# A minibinder against a bacterial folate pathway kinase

The binder covered a surface of 2-amino-4-hydroxy-6-hydroxymethyldihydropteridine diphosphokinase made of an exposed strand edge and the helices and loops around it. Nonpolar side chains lay across the middle of this surface, with acidic ones on either side.

Target sequence: MPLVYLSLGSNLGERCDYLRRAITMLDEHYAIVAISSVYETAAWGKTDQPDFLNLVLALETPVDPITLLDTIQAIETELGRVRRERWGERTIDIDILFFGDQVIDQARLSVPHPRLWERAFVLKPLYEIAPTLSFRGRSIQQALADLPGQDVRYYAETATDC

Starting binder, 91 residues: MDTEEIIRRGRNDQPIPFFRFKFNLKRFKKRSGLSDEEAKARLSAYLDEYEAGAEQFYAEKLAGGELSADEVALLRSKAREDLAEKRKELQ

A model of the two together, with the target as the first chain:
């Protein structure tokens, strides 16, 4: 059954609050089906930055992928997305992982997200809510099992309660 | 040992599939624009696919010894209870 999967991340300020607010804004537009637990991982590129909190959610929508991307970017702007460096701190970062079975390769959007397969902070929460998910014969379960150990820790059951 | 402890322990190594569903039929229909019949069919398919994946996970962990028979029984019982509740919403 094709769904749309999003990855949400925050490593600046009240991280759980930013995740919760992003989920609320998405829910105003789309049919959310499932939301993973919250996981914590070390910031990429700089060891002195706060750890990221990450989750994955599934939603259904009649809109096209570019319309979804425009809404995502508006949410990120509303929540004050801040980037001072390439690997810097983020109040919120929202990525499209999958859009059903579609393959999209445009200047603004690549789907499936090209880096999802190497990121345990995506694969762990994604597996939690979609244990049978595969894309073109590549299963999320197998990708997670094959990934070298990455320090991704359970943080909280929901963004509301952390 | 209870279900929440089993899930929490597994989350630190490999996430255990468990019910994270955030839908109800009325809200899903409103946001998706689907008819009643289409929305019920779509949500039933999600629950069926999830049930199959969770059961596959439990069977694999039991066979590999990573979860005990008692632990799997607790997870299956919780899954059955939660699925029955959500499926009743779709009737």
């Amino acid at each position: 059954m094709p769904l749309v999967y999003l990855s949400l991340g925050s490593n600046l300020g009240e991280r759980c609050d930013y995740l919760r607010r992003a989920i609320t804004m998405l829910d105003e537009h789309y049919a959310i089906v499932a939301i993973s637990s919250v996981y914590e991982t070390a910031a990429w590129g700089k060891t002195d930055q706060p750890d990221f909190l990450n989750l994955v959610l599934a939603l259904e929508t009649p809109v096209d992928p570019i319309t979804l991307l425009d809404t995502i970017q508006a949410i990120e702007t509303e929540l004050g997305r801040v980037r001072r460096e390439r690997w810097g701190e983020r109040t919120i970062d929202i990525d499209i992982l999958f859009f059903g079975d579609q393959v999209i390769d445009q200047a603004r959007l690549s789907v499936p997200h090209p880096r999802l397969w190497e990121r345990a902070f995506v694969l762990k929460p994604l597996y939690e809510i979609a244990p049978t998910l595969s894309f073109r014969g590549r299963s999320i379960q197998q990708a997670l099992a094959d990934l070298p150990g990455q320090d991704v820790r359970y943080y909280a059951e929901t963004a509301t309660d952390c | 040992m209870d279900t929440e402890e089993i899930i929490r322990r597994g989350r630190n190594d490999q996430p255990i599939p468990f019910f994270r569903f955030k839908f109800n039929l009325k809200r899903f229909k409103k946001r998706s624009g689907l008819s009643d019949e289409e929305a019920k069919a779509r949500l039933s398919a999600y629950l069926d696919e999830y049930e199959a994946g969770a059961e596959q996970f439990y069977a694999e962990k039991l066979a590999g010894g990573e979860l005990s028979a008692d632990e799997v029984a607790l997870l299956r019982s919780k899954a059955r209870e939660d699925l029955a509740e959500k499926r009743k919403e779709l009737q």

All structures and binding effects described here were predicted by computation, not measured in a laboratory. Each candidate was made from the running best, initially the starting binder. Replacements always refer to binder positions.

## The first helix and the loop after it

The first candidate was N12D+F21L. Binder N12 had grazed target K124, R153 and Y154, and binder F21 had grazed target V33 and A34. With this pair, the binder ended up binding worse in the prediction. D12 made a backbone hydrogen bond to target K124, while L21 stayed in marginal contact. Either the added negative charge or the lost ring could have been responsible.

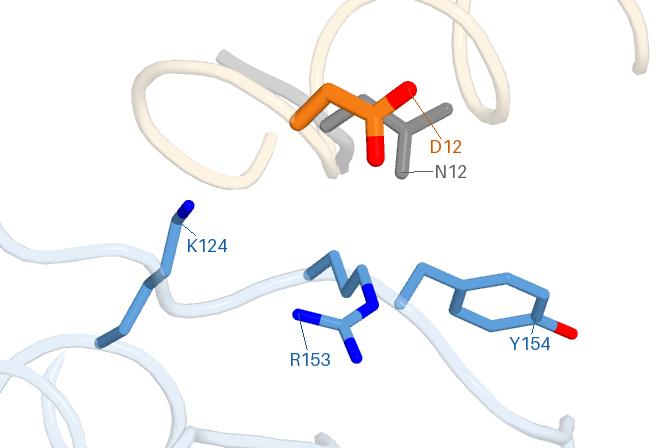
N12D beside target K124, R153 and Y154, with the old side chain gray, the new one orange and target residues blue. In every panel, a dashed line is a polar contact in that particular model; the text counts only contacts that most of the models share.

P15K replaced a loop proline that rested against target K124, Y127 and L144. The computed reading was a probable loss in affinity. K15 found no lasting partner, and binder R20 lost its backbone hydrogen bond with target I35. A long, charged side chain probably suited this partly nonpolar spot poorly, especially beside another lysine.

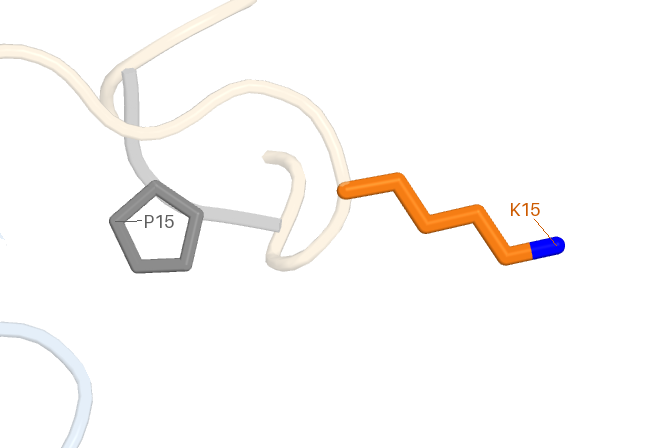
P15K, with the old binder laid onto the new pose and no target residue near enough to draw.

## The acidic patches and the strand edge

R27I+R42L changed two helical arginines: R27 had formed a salt bridge with target D27, and R42 had formed one with target E60 while touching M1. Owing to this pair, the modelled complex weakened greatly. No reliable pose emerged, so the new contacts were unknown. Losing both charge pairs was a plausible cause.

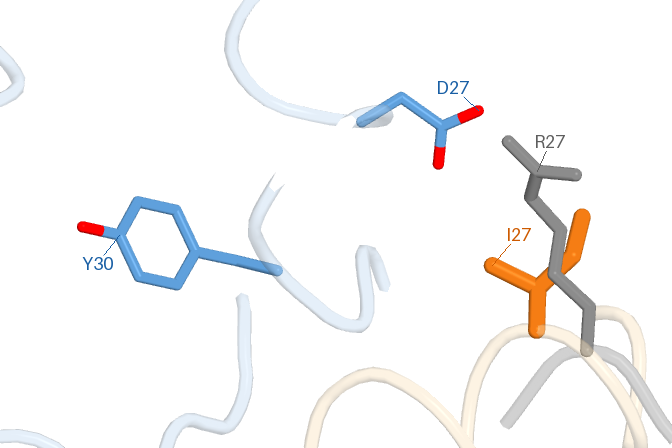
R27I near target D27 and Y30, with the variant laid onto the earlier design's pose.

Next came R20N+F57L. Loop residue R20 had paired its backbone with target I35, touched I129 and formed a salt bridge with E157; F57, in the binder's third helix, had leaned on target Y127. Predicted binding went down. N20 hydrogen-bonded to target S37 and E128, and L57 touched target Y127 and P131. Backbone pairing was lost at both binder positions 20 and 22, suggesting that the loop had slipped off the strand edge.

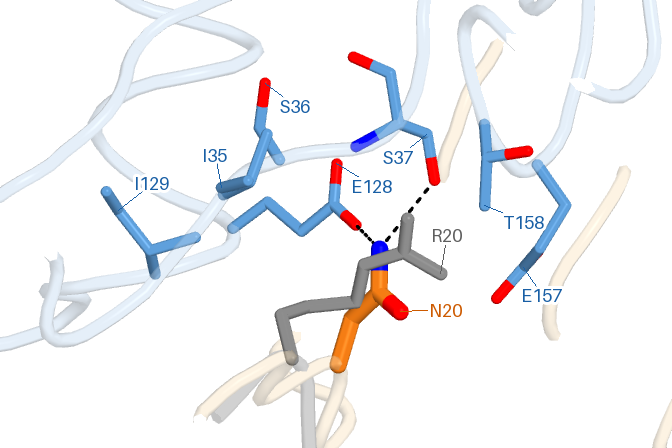
R20N among target I35, S37, E128, I129 and E157.

R27K+G53L altered the partner of target D27 and a third-helix glycine that skimmed target P131 and T132. For this candidate, computed binding was lower. K27 kept the salt bridge and L53 reached target P131, but binder Y50 lost its hold there and binder P17 left target Y127. The leucine may have crowded its neighbours, though it was never tried alone.

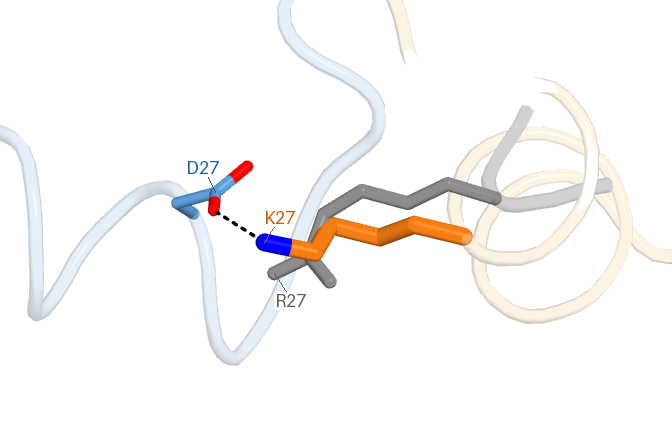
R27K beside target D27.

## The second and third helices and the nearby loop

Y50R replaced a third-helix ring lying against target I129 and P131. The binder ended up with worse predicted binding. R50 kept both contacts and hydrogen-bonded to the backbone of target E128, but other contacts fell away, including the pairing of binder R20 with target I35. A charged side chain probably fitted this nonpolar patch less well than a ring.

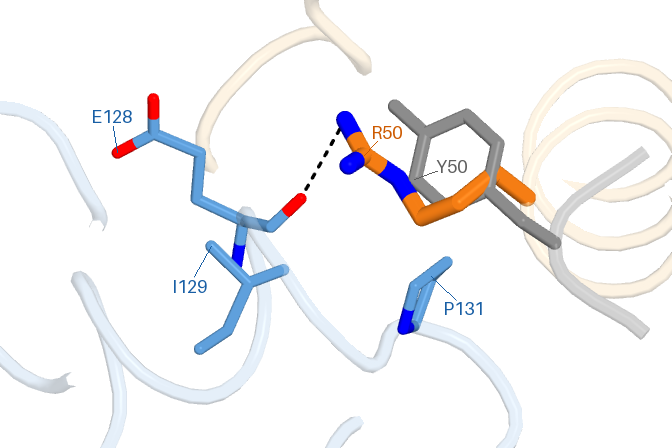
Y50R beside target E128, I129 and P131.

In Q14F+R31K, loop residue Q14 had no persistent contact, while second-helix R31 had hydrogen-bonded to the backbone of target D27 and touched E28, Y30 and A31. The prediction read as a probable gain in affinity, and this became the running best. K31 kept those contacts except for target E28, F14 found no stable partner, and binder F21 settled onto target V33 and A34. That closer seating may have helped, but neither replacement could be credited alone.

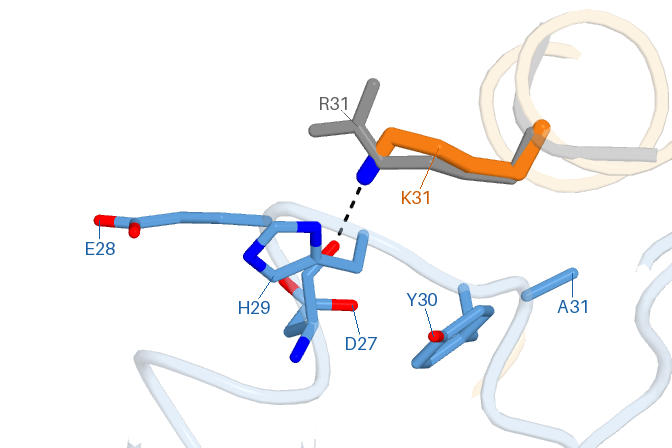
R31K against target D27, E28, Y30 and A31.

P17W+K31A changed a loop proline lying on target Y127 and P131, along with the new lysine at target D27, Y30 and A31. Owing to these replacements, the predicted complex weakened sharply. W17 held no lasting contact, A31 kept its packing but lost the hydrogen bond, and binder F18 lost a backbone bond with target E128. Removing the rigid proline may have unsettled the loop, with the lysine's loss possibly adding to the cost.

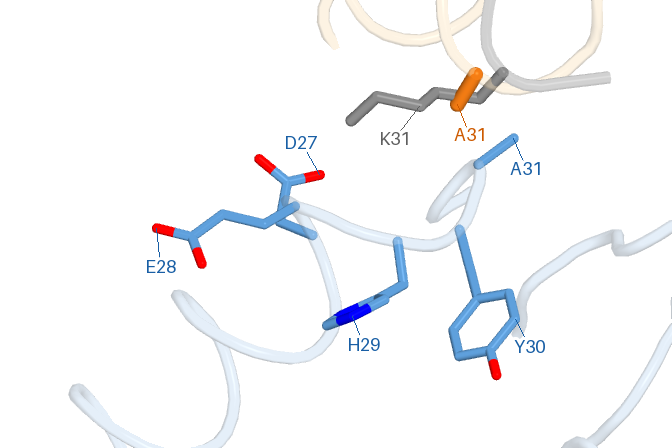
K31A beside target D27, Y30 and A31.

I7F+Y46K combined a first-helix position lacking any regular contact with a third-helix tyrosine that covered target L3 and V33 and hydrogen-bonded to E60. Modelled binding went down. F7 stayed unengaged, and K46 kept the packing and formed a salt bridge with target E60, against which binder R42 no longer packed. These contacts did not clearly explain the loss.

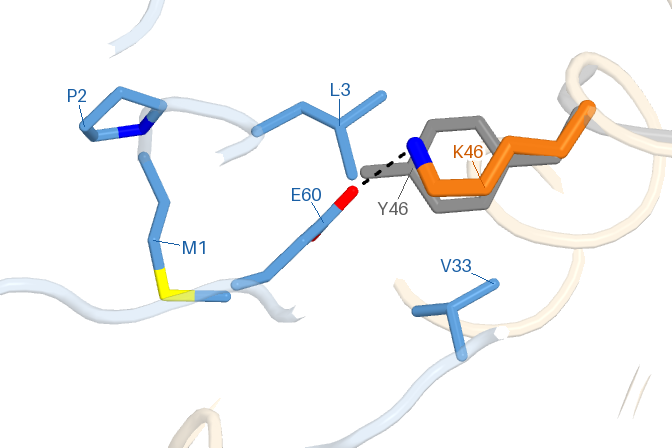
Y46K near target L3, V33 and E60.

In F18N+R42Y, F18 had lain against target E128 and shared a backbone hydrogen bond with it, while R42 had engaged target M1 and E60. For this pair, predicted binding was lower. N18 still hydrogen-bonded to target E128, but without the backbone pairing, and Y42 made a hydrogen bond to target E60 in place of the salt bridge. Either exchange could have loosened the interface.

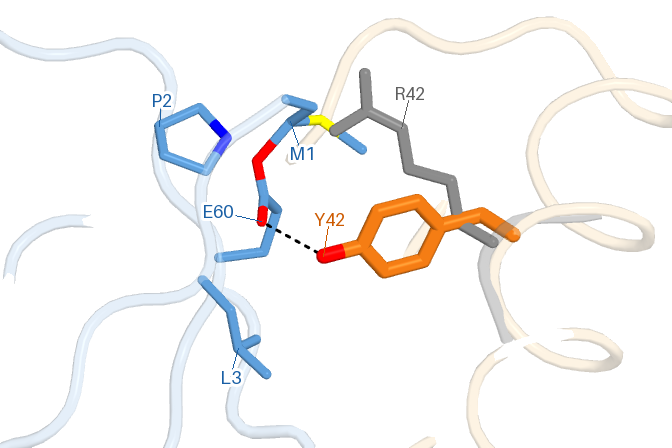
R42Y beside target M1, P2, L3 and E60.

## Around target E157 and P131

E4N changed a first-helix glutamate with no lasting target contact. In the model, the binder ended up binding about as well as before, and the replacement was not kept. N4 was equally unengaged, which probably explained the indifference.

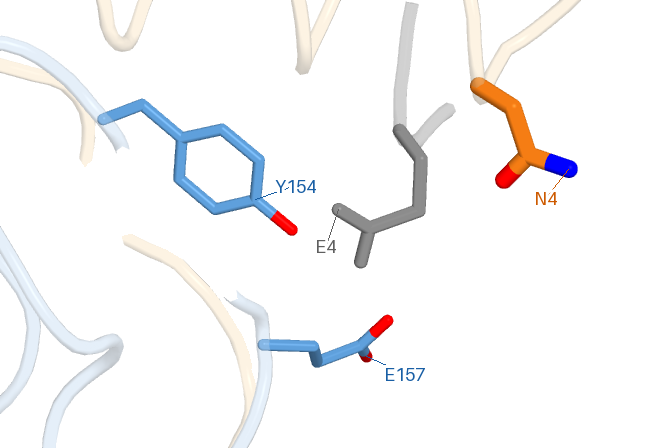
E4N with target Y154 and E157.

R20M removed an arginine that by then paired with the backbone of target I35, hydrogen-bonded to S37 and formed salt bridges with E128 and E157. The computed reading was probably no real difference, so R20 stayed. M20 only rested against target E157 and T158. The contacts did not explain why losing so much polar bonding cost so little.

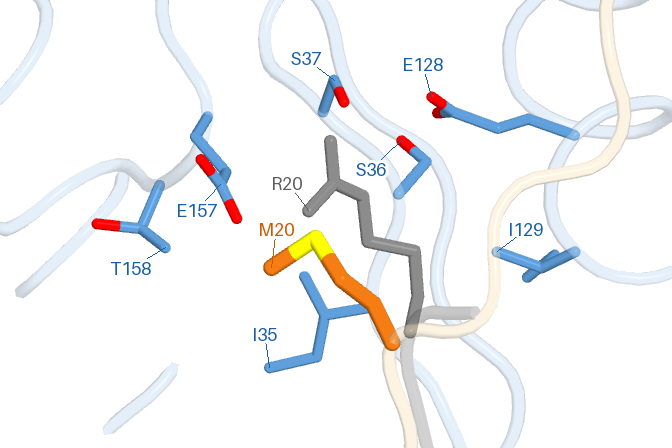
R20M among target I35, S37, E128, E157 and T158.

Y50F took the hydroxyl off the ring that sat on target P131. Owing to Y50F, the predicted complex strengthened, giving a new running best. F50 made the same contact, so no new interaction accounted for the gain. Together with Y50R, this suggested a preference for a nonpolar ring, perhaps because a hydroxyl is costly to shield from water.

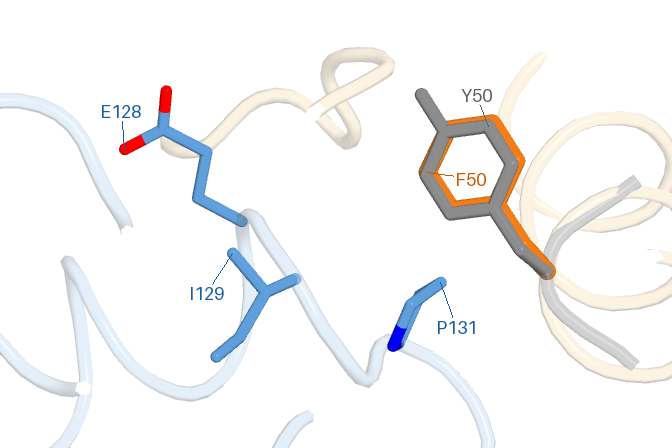
Y50F beside target E128, I129 and P131.

## Around target Y127, E128 and V33

P17N+F23I replaced the proline on target Y127 and P131 and a loop phenylalanine on target V33. Predicted binding went down steeply. N17 merely brushed target E128 and E157, I23 had no stable contact, and binder F18 again lost its backbone bond with target E128. The resemblance to P17W+K31A suggested that proline shaped the loop, although neither candidate isolated it.

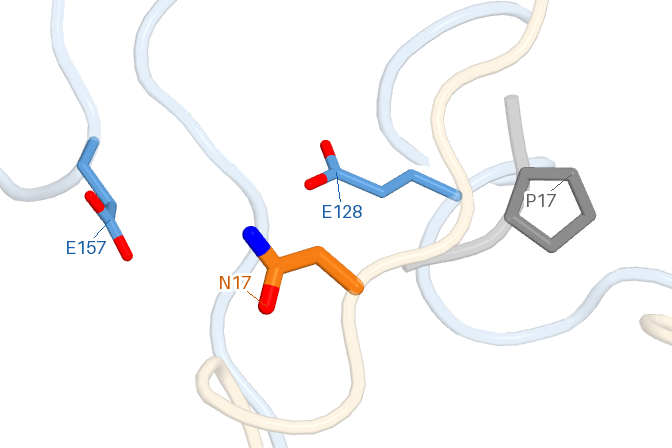
P17N near target E128 and E157, with the old binder laid onto the new pose.

P15A+R20K changed the proline then touching target Y127 and L144 and the arginine bonded to target I35, S37, E128 and E157. For this candidate, computed binding was higher, and both replacements were carried forward. A15 nestled against target K124 and Y127, while K20 kept the pairing with target I35 and the salt bridge with E157. Binder R11 gained bonds to target S37 and E157, so the slimmer lysine may have made room for it, though the alanine could also have contributed.

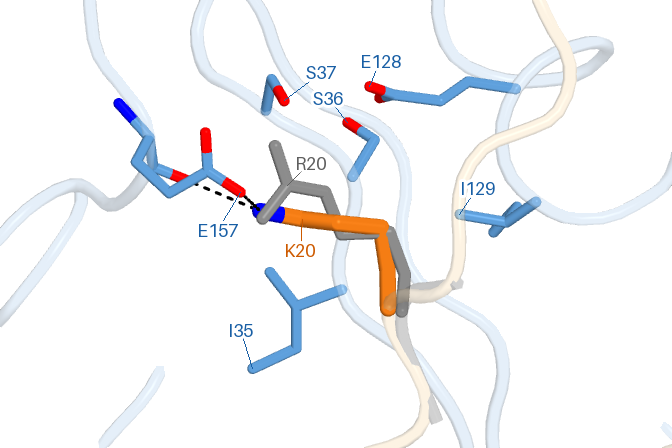
R20K among target I35, S36, E128, I129 and E157.

Y46K was then tried alone, on a tyrosine that touched target L3 and V33 and hydrogen-bonded to E60. The binder ended up with about the same predicted binding, and Y46 stayed. K46 lost target L3 but kept V33 and formed a salt bridge with E60, possibly an even trade. The earlier loss with I7F+Y46K might therefore have come from I7F or from the different background.

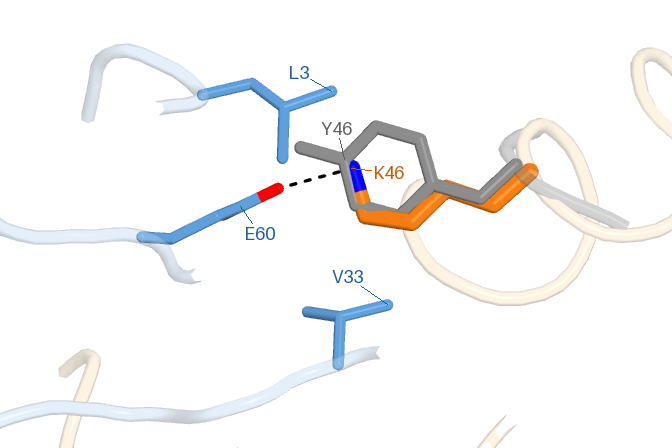
Y46K beside target L3, V33 and E60.

R11Y+Y46N changed that same tyrosine and the first-helix arginine, which had formed salt bridges with target E128 and E157 and contacted S37, K124 and Y154. The prediction read as a large loss in affinity. Y11 kept the hydrogen bonds but not the salt bridges, and N46 kept only a hydrogen bond to target E60. Lost charge pairing and lost nonpolar cover were both plausible causes.

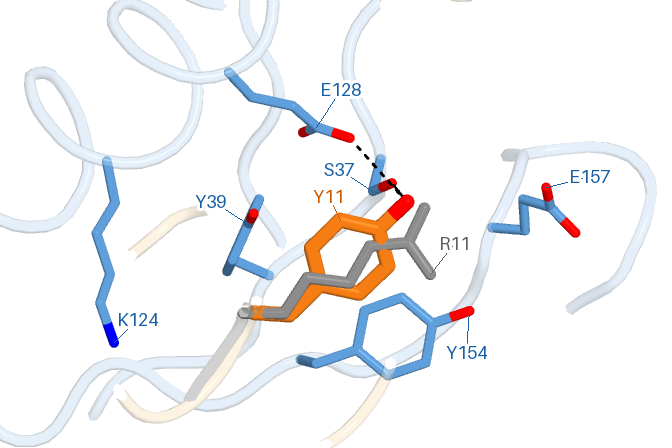
R11Y among target S37, K124, E128, Y154 and E157.

## The interface as a whole

The best design carried Q14F+P15A+R20K+R31K+Y50F. It was predicted to bind far better than the starting binder, with a confidently modelled interface.

Final sequence: MDTEEIIRRGRNDFAIPFFKFKFNLKRFKKKSGLSDEEAKARLSAYLDEFEAGAEQFYAEKLAGGELSADEVALLRSKAREDLAEKRKELQ

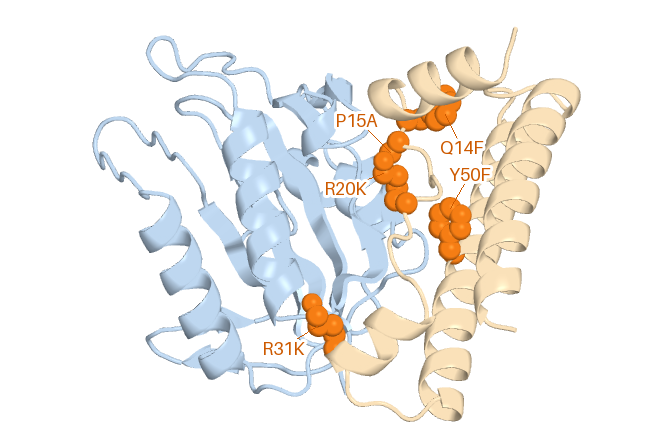
The whole final complex, with the target pale blue, the binder pale orange and side chains that differ from the start as orange spheres.

The predictions favored a binder loop whose backbone paired with target E128, I35 and V33 through positions 18, 20 and 22. The best version had a small residue at 15, proline at 17, lysine at 20 and phenylalanines at 18, 21 and 23. Binder rings also covered the nonpolar patches: Y46 on target L3 and V33, F50 on target P131, and F57 on target Y127. Basic side chains met the acidic rim, with binder R11 at target E128 and E157, binder R27 and K31 at target D27, and binder R42 at target E60.

The predictions disfavored lysine at binder position 15 and arginine at 50. On the less direct evidence of paired replacements, they also argued against giving up binder P17, adding bulk at 53, or removing the positive charges at 11, 27 and 42.